Researcher: The target is acyl-homoserine-lactone synthase from Pseudomonas cremoricolorata, and the binder is an antibody Fv.

Target sequence: MSAAQLHELGLFRHRVFVSRLGWDLPGVRRDTLIEFDEFDTTGTSYVLARDGKHNLIGCTRLLPTTRPYLLGQVFAHLCGDSVPHDPQIWELSRYGAASDLHPGLGIDLFKGSLRFAAHLGARDVIAVTNTSIERYFRREKVQFRRLCAPVAHAHEHLVALDFCANQYSQLEAS

Starting design: VH: EVQLVESGGGLVQPGGSLRLSCAASGFTFDDYNMHWVRQAPGKGLEWVGLIIVAFDLPIYDPKFQDRATISADNSKNTAYLQMNSLRAEDTAVYYCARKQRLSLEYWGQGTLVTVSS VL: DIQMTQSPSSLSASVGDRVTITCRASRDIGSQLNWYQQKPGKAPKVLIYYAGLLMEGVPSRFSGSGSGTDYTLTISSLQPEDFATYYCLQGLTLPLTFGQGTKVEIK

In silico complex, binder last:
């Protein structure tokens, strides 16, 4: 990934995760703010979705648990007895898609992200989320388990989930 | 042990330039981003910018974009802040900092830059 | 920029008092808010990360709360060593932005 691609990704992540605004209309300038954290560095892998005009419309971040990662550093209390540190366990974060304009993109991007993690050697993919997003994954029939009971934080309950990385590896190429 | 040490501060005339250094130790330098924060005497904290060391990608607060250059030398475990066209309001203690747990957890002791005739 | 409005700018209190400092963001920052303590002549020290998680070694009289745009630092029983200036920082969006600070003075 080039510095220019990383900068483009930071602008996209700000639009999706912070602004919660729709996509820019042609010829309209939007907020130039950037969303990055300290985990956007060496060893981080990204899955990007682009439309037919090469505009970025979805992203996922994958971190090996053998390096510093978000769940392990900030939300270790959601991991139960021990914080994962294993080359076959990867963390997924910053999963977002322009689903209003591209129905079904979110779940397709998630499935593709698990397949990519399996390609990188993952057996398990872990993520911190809330119980509302957990219900979404259950409704979409994604297979997962909780690492620990949910913990209250502000007006939501946070939970760490563990997804089998190989659950979509059996899908045939279209 | 993570340590950050700033240097290169001093007295500079208005319109001048200065390069500050942040020597880092106790961690793999290009695994992390290095932040610059300043504080004018008796004033609050102000973020100047950062460098994503692995990508050689600096990101600035827009108010410094035209006058500041942030860089890093991975072989020396050192980040740099170059300030040009200095003015009296640039008088401040300049800190470098590194994030952990989504916060600026590690700070140097700072280096004082004084811009005065 | 995400603007961080911190209040009060200063306060005077007695040892044992409960102290509350607030910080409001111009938009939702998803609990990516830190609280820092700074004593004269020293670098800032992080007390609280992710709105309410306490750093190791920070006394339990310090607590953080809030979500969305409104955040609070509370000192339940002020001690003499808590005389300092306190800052919030939003860490979600670049440029990172600090609140203007709250100076806590002992009466």

Where is the site?

Modeller: It spans an acidic loop, Ile34 to Thr42, and nearby surfaces including Leu70 to His77 and His153. All structures and binding outcomes here are predictions, with no measurements behind them. Binder residues carry HC or LC for heavy or light chain; unlabelled residues are the target's. Numbering is sequential along each chain.

Researcher: The first mutant is HC Asn33Trp/LC Pro95Val. The CDR-H1 asparagine only grazes Asp37, Glu38, Asp40 and Thr41, and the CDR-L3 proline brushes Leu33. Is the pair harmful or helpful?

Modeller: Helpful, by prediction, and both carry forward. HC Trp33 lies against Phe36, Asp37 and Glu38 and hydrogen-bonds to the Asp40 backbone, while LC Val95 just reaches Thr32. The large ring probably fills spare space, though neither substitution is tested alone.

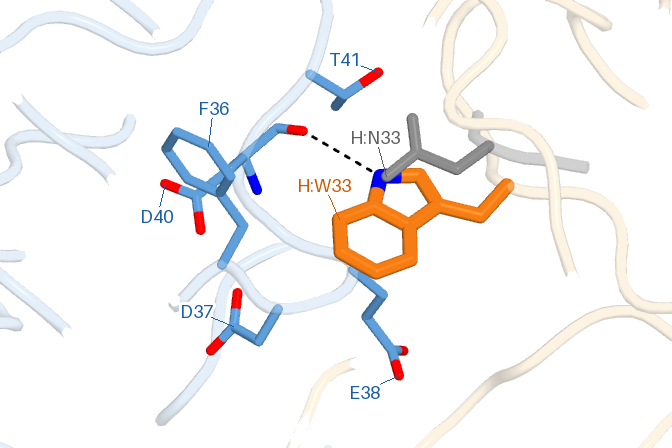
HC Asn33Trp, old side chain gray and new orange, with target Phe36, Asp37, Glu38 and Asp40 in blue. Only one of the repeated predictions is pictured each time, with dashes for its possible hydrogen bonds; the description keeps to bonds found in a majority of the models.

Researcher: In CDR-H3, HC Arg101 rests on Gln73 and makes a backbone hydrogen bond with it; in CDR-L2, LC Leu53 meets Val74 and His77. Does HC Arg101Ile/LC Leu53Val hold the target more tightly?

Modeller: Seemingly not; its predicted grip loosens greatly. No reliable binding arrangement emerges, so contacts cannot show which substitution is responsible.

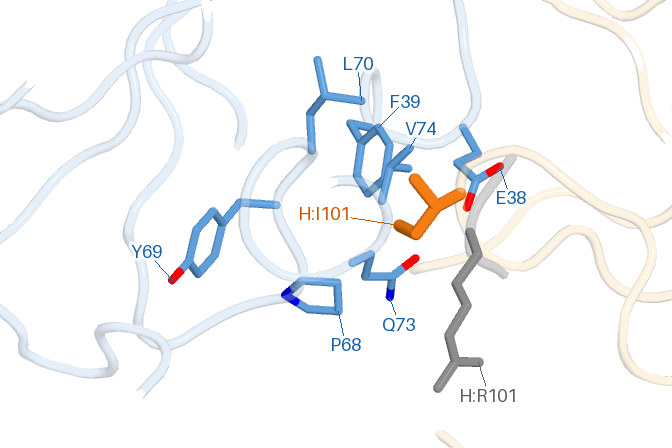
HC Arg101Ile, overlaid on the earlier pose, near Glu38, Gln73 and Val74.

Researcher: HC Trp33 covers the acidic loop, and LC Tyr50 in CDR-L2 touches Val74, Phe75 and His153. Can you say whether the binder attaches better after HC Trp33Leu/LC Tyr50Gln?

Modeller: No, it is predicted to attach far less well, and its placement is uncertain. Losing two aromatic faces plausibly costs packing, but their effects cannot be separated.

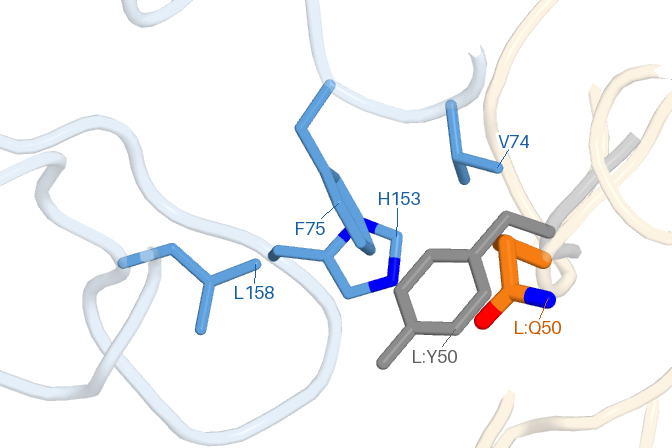
LC Tyr50Gln with Val74, Phe75 and His153.

Researcher: HC Leu102 in CDR-H3 nestles among Glu38, Phe39, Leu70 and Val74, with a backbone hydrogen bond to Glu38. Is HC Leu102Phe harmful or helpful?

Modeller: Harmful, the prediction says. Phenylalanine keeps that bond and most neighbours but stops packing against Glu38, and HC Arg101 trades its Gln73 backbone bond for one to Glu38. The rigid ring may fit this hydrophobic patch less comfortably.

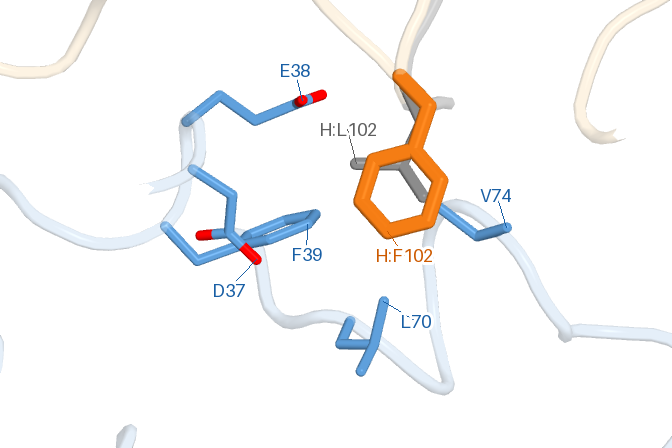
HC Leu102Phe among Glu38, Phe39, Leu70 and Val74.

Researcher: HC Asp30 in CDR-H1 makes backbone hydrogen bonds to Thr41 and Thr42. Does the HC Asp30Glu mutant hold on more tightly?

Modeller: Seemingly yes, as modelled, making it the best design so far. Glutamate keeps the Thr41 bond and leans on Thr42, which gains a hydrogen bond from HC Asp31. LC Ser31 replaces LC Tyr50 in bonding to His153. The benefit may come from subtly reseating the loops.

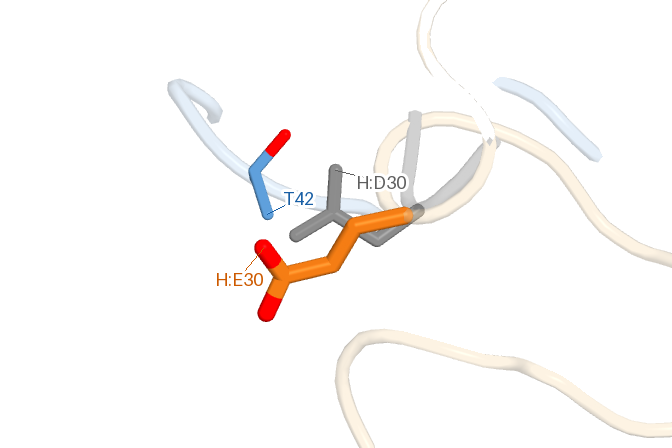
HC Asp30Glu beside Thr42.

Researcher: HC Phe55 in CDR-H2 sits against Leu6, Asp40 and Thr41. After HC Phe55Pro, does the binder attach better?

Modeller: No, predicted attachment is much poorer. Proline makes no lasting contact, and HC Glu30 and HC Asp31 lose their backbone bonds to Thr41. The phenyl ring probably helps seat neighbouring CDR-H1.

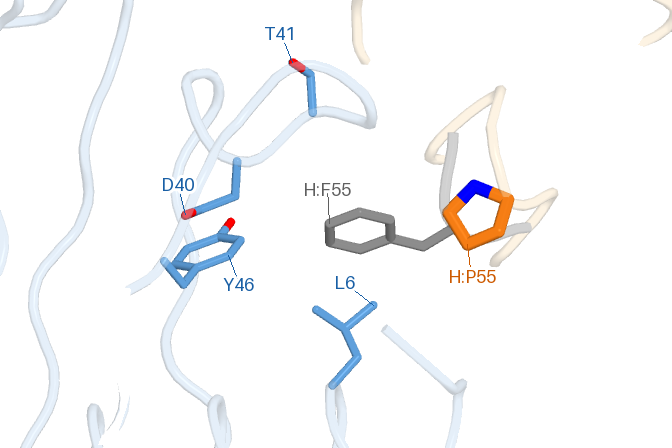
HC Phe55Pro with Leu6, Asp40 and Thr41.

Researcher: HC Trp33Gly removes the side chain lying over Phe36, Asp37 and Glu38. Harmful or helpful?

Modeller: Very harmful, by prediction. Glycine has no steady hold on the target, and the same Thr41 bonds disappear. This lone substitution suggests that CDR-H1 needs a substantial side chain here.

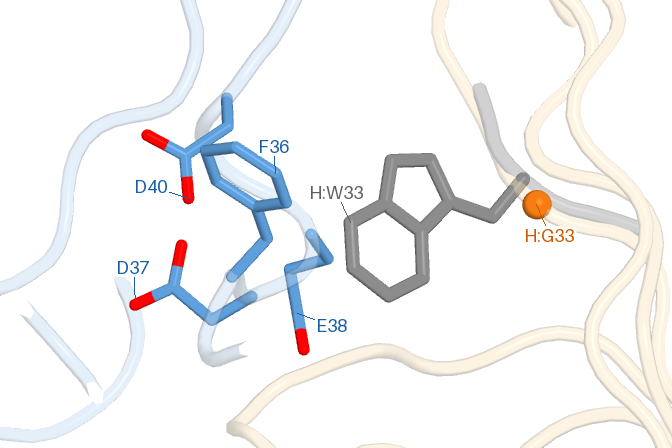
HC Trp33Gly with Phe36, Asp37, Glu38 and Asp40.

Researcher: HC Leu102Arg puts a charge where leucine meets Phe39, Leu70 and Val74. Does this mutant grip more tightly?

Modeller: Seemingly not; its computed grip loosens. Arginine forms a salt bridge with Asp37, but leaves Phe39 and Leu70 and approaches the target's Arg94. Lost hydrophobic packing and charge repulsion likely outweigh the bridge.

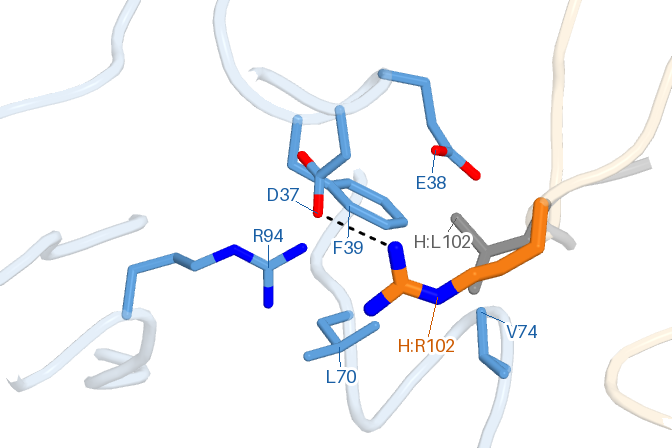
HC Leu102Arg with Asp37, Phe39, Leu70, Val74 and Arg94.

Researcher: HC Arg101 lies along Gln73, and LC Arg27 in CDR-L1 hydrogen-bonds to the Val18 backbone. Can you say whether HC Arg101Ser/LC Arg27Asn attaches better?

Modeller: No, it is expected to attach far less well. Serine hydrogen-bonds to the Gln73 backbone but no longer packs there, asparagine moves against Trp23, and HC Leu102 loses packing with Glu38 and Phe39. The long HC arginine may brace CDR-H3, although both mutants replacing it carry another substitution.

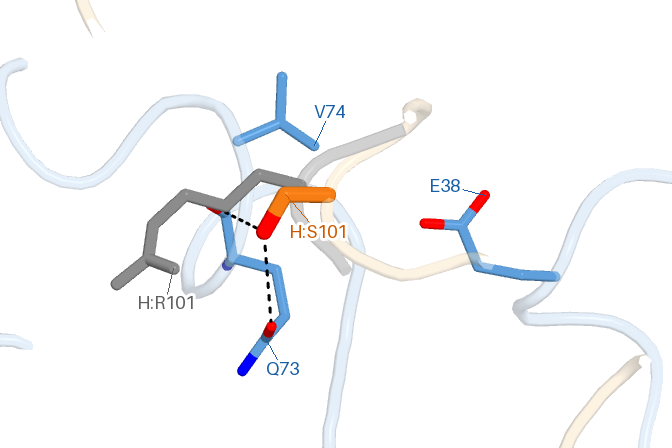
HC Arg101Ser with Glu38, Gln73 and Val74.

Researcher: LC Leu94 in CDR-L3 touches Ile34 and Phe36. Is LC Leu94Tyr harmful or helpful?

Modeller: Markedly harmful, as computed. Tyrosine keeps both contacts, adds Glu35 and hydrogen-bonds to the Phe36 backbone, yet CDR-H1 loses its backbone bonds to Thr41. Extra bulk at one end of the target loop may dislodge the binder from the other.

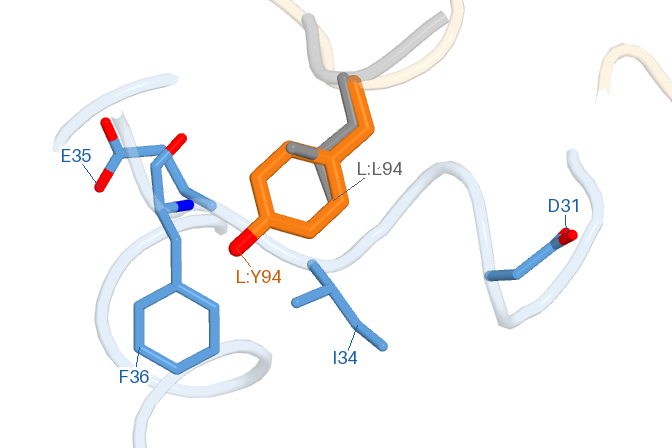
LC Leu94Tyr with Ile34, Glu35 and Phe36.

Researcher: HC Lys99 in CDR-H3 rests against Glu38. Does HC Lys99His hold on more tightly?

Modeller: Seemingly not; the modelled grip loosens sharply. Histidine adds a hydrogen bond to Glu38, but the Thr41 bonds go again. Accommodating its ring may shift the heavy chain.

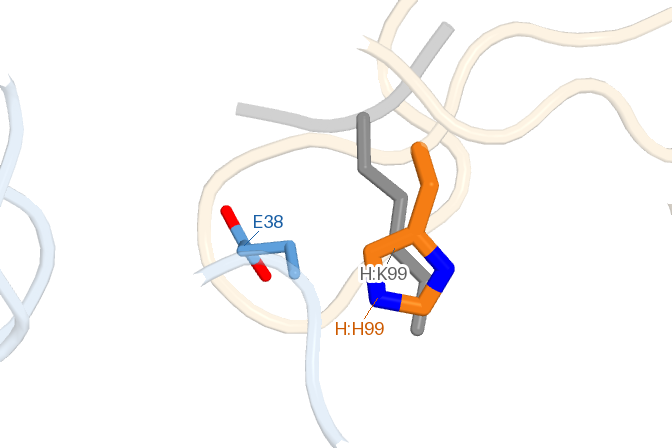
HC Lys99His beside Glu38.

Researcher: HC Trp33His/LC Arg27Ser replaces the ring over Phe36 to Glu38 and the arginine bonded to Val18. Does the binder attach better than before?

Modeller: No, about as before in the prediction, so neither is kept. Histidine touches Glu38 and hydrogen-bonds to the Asp37 and Asp40 backbones, perhaps making up for its smaller surface. Serine finds no stable partner, suggesting that the Val18 bond is dispensable.

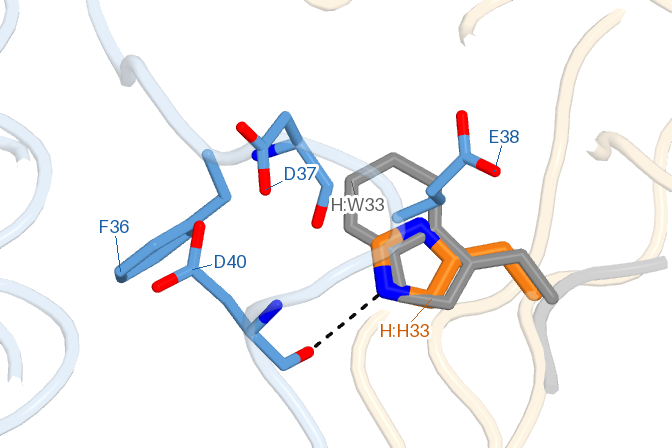
HC Trp33His with Phe36, Asp37, Glu38 and Asp40.

Researcher: HC Phe55Gln swaps the ring touching Leu6, Asp40 and Thr41 for a flexible amide. Harmful or helpful?

Modeller: Strongly harmful, the prediction suggests. Glutamine retains only Leu6, and CDR-H1 loses its backbone bonds to Thr41. Since proline fares similarly, the missing ring is the likely common cause.

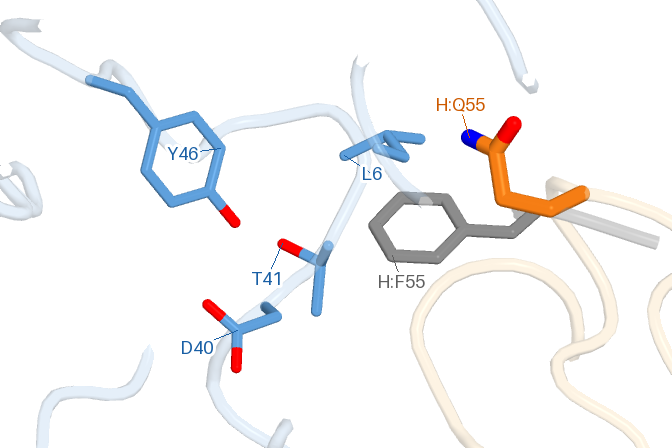
HC Phe55Gln with Leu6, Asp40 and Thr41.

Researcher: HC Lys99Pro replaces the lysine lying against Glu38. Does this mutant hold the target more tightly?

Modeller: Seemingly yes, by prediction, and it becomes the best design so far. Proline still touches Glu38, while HC Gln100 and HC Arg101 gain backbone hydrogen bonds to it, though HC Glu30 loses its Thr41 bond. Unlike histidine, proline restricts the backbone and may preshape CDR-H3 around Glu38.

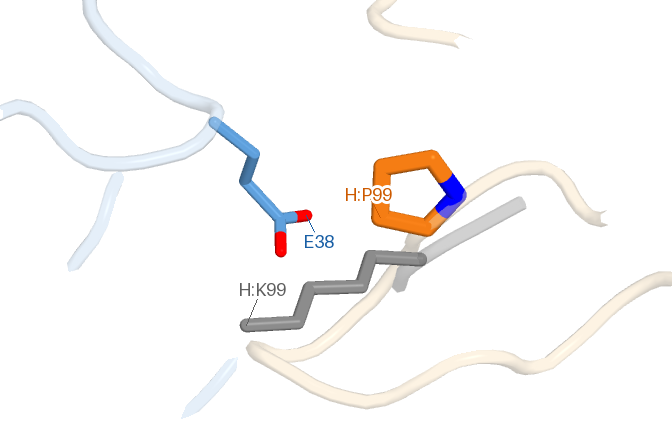
HC Lys99Pro beside Glu38.

Researcher: HC Glu30 now just leans on Thr42. Can you say whether the binder attaches better after HC Glu30Tyr?

Modeller: No, predicted attachment is about the same, so glutamate stays. Tyrosine also rests on Thr42, suggesting that this contact matters more than charge.

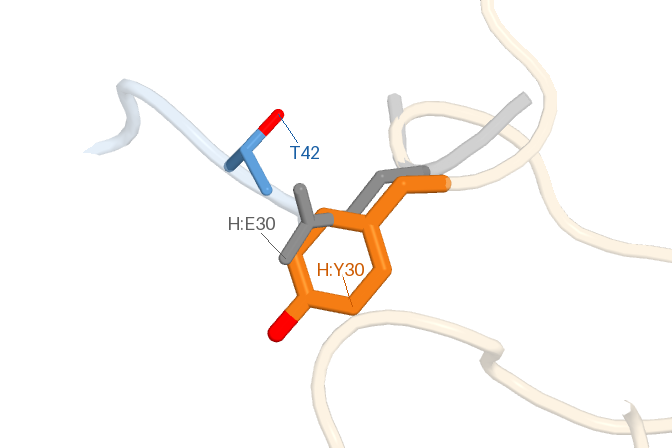
HC Glu30Tyr beside Thr42.

Researcher: Which design is best overall?

Modeller: The one carrying HC Asp30Glu/HC Asn33Trp/HC Lys99Pro/LC Pro95Val. It is predicted to bind far better than the start, with a confidently modelled interface.

Final design: VH: EVQLVESGGGLVQPGGSLRLSCAASGFTFEDYWMHWVRQAPGKGLEWVGLIIVAFDLPIYDPKFQDRATISADNSKNTAYLQMNSLRAEDTAVYYCARPQRLSLEYWGQGTLVTVSS VL: DIQMTQSPSSLSASVGDRVTITCRASRDIGSQLNWYQQKPGKAPKVLIYYAGLLMEGVPSRFSGSGSGTDYTLTISSLQPEDFATYYCLQGLTLVLTFGQGTKVEIK

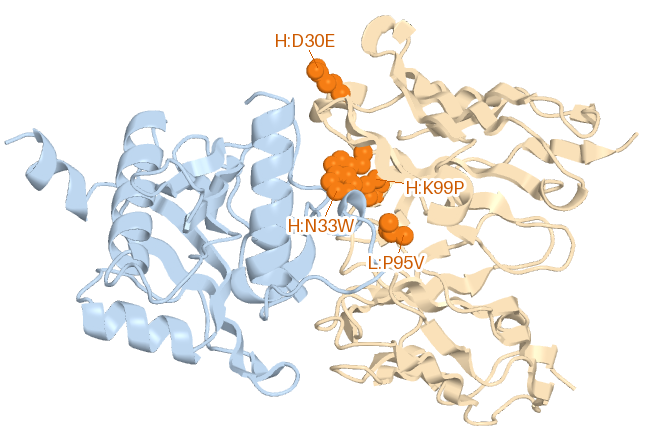
The whole final complex, target pale blue and binder pale orange, with side chains that differ from the start as orange spheres.

Researcher: What does this target want from a binder?

Modeller: The predictions favor close packing and backbone hydrogen bonds along its acidic loop. That means a hydrogen-bonding aromatic ring at HC position 33, tryptophan or possibly histidine, and phenylalanine at HC position 55. In CDR-H3 they favor HC Pro99 beside Glu38, HC Leu102 in the hydrophobic patch and, less certainly, HC Arg101 along Gln73. HC position 30 accepts glutamate or tyrosine. LC Leu94 suits Ile34 and Phe36, while LC Tyr50 covers Val74 and Phe75, though its contribution is not isolated.

They argue against removing the rings at HC positions 33 and 55, placing bulk or positive charge at HC position 102, and introducing an aromatic ring at LC position 94 or HC position 99. A new hydrogen bond or salt bridge appears to be a poor trade when it costs hydrophobic packing or the backbone bond between HC Asp31 and Thr41.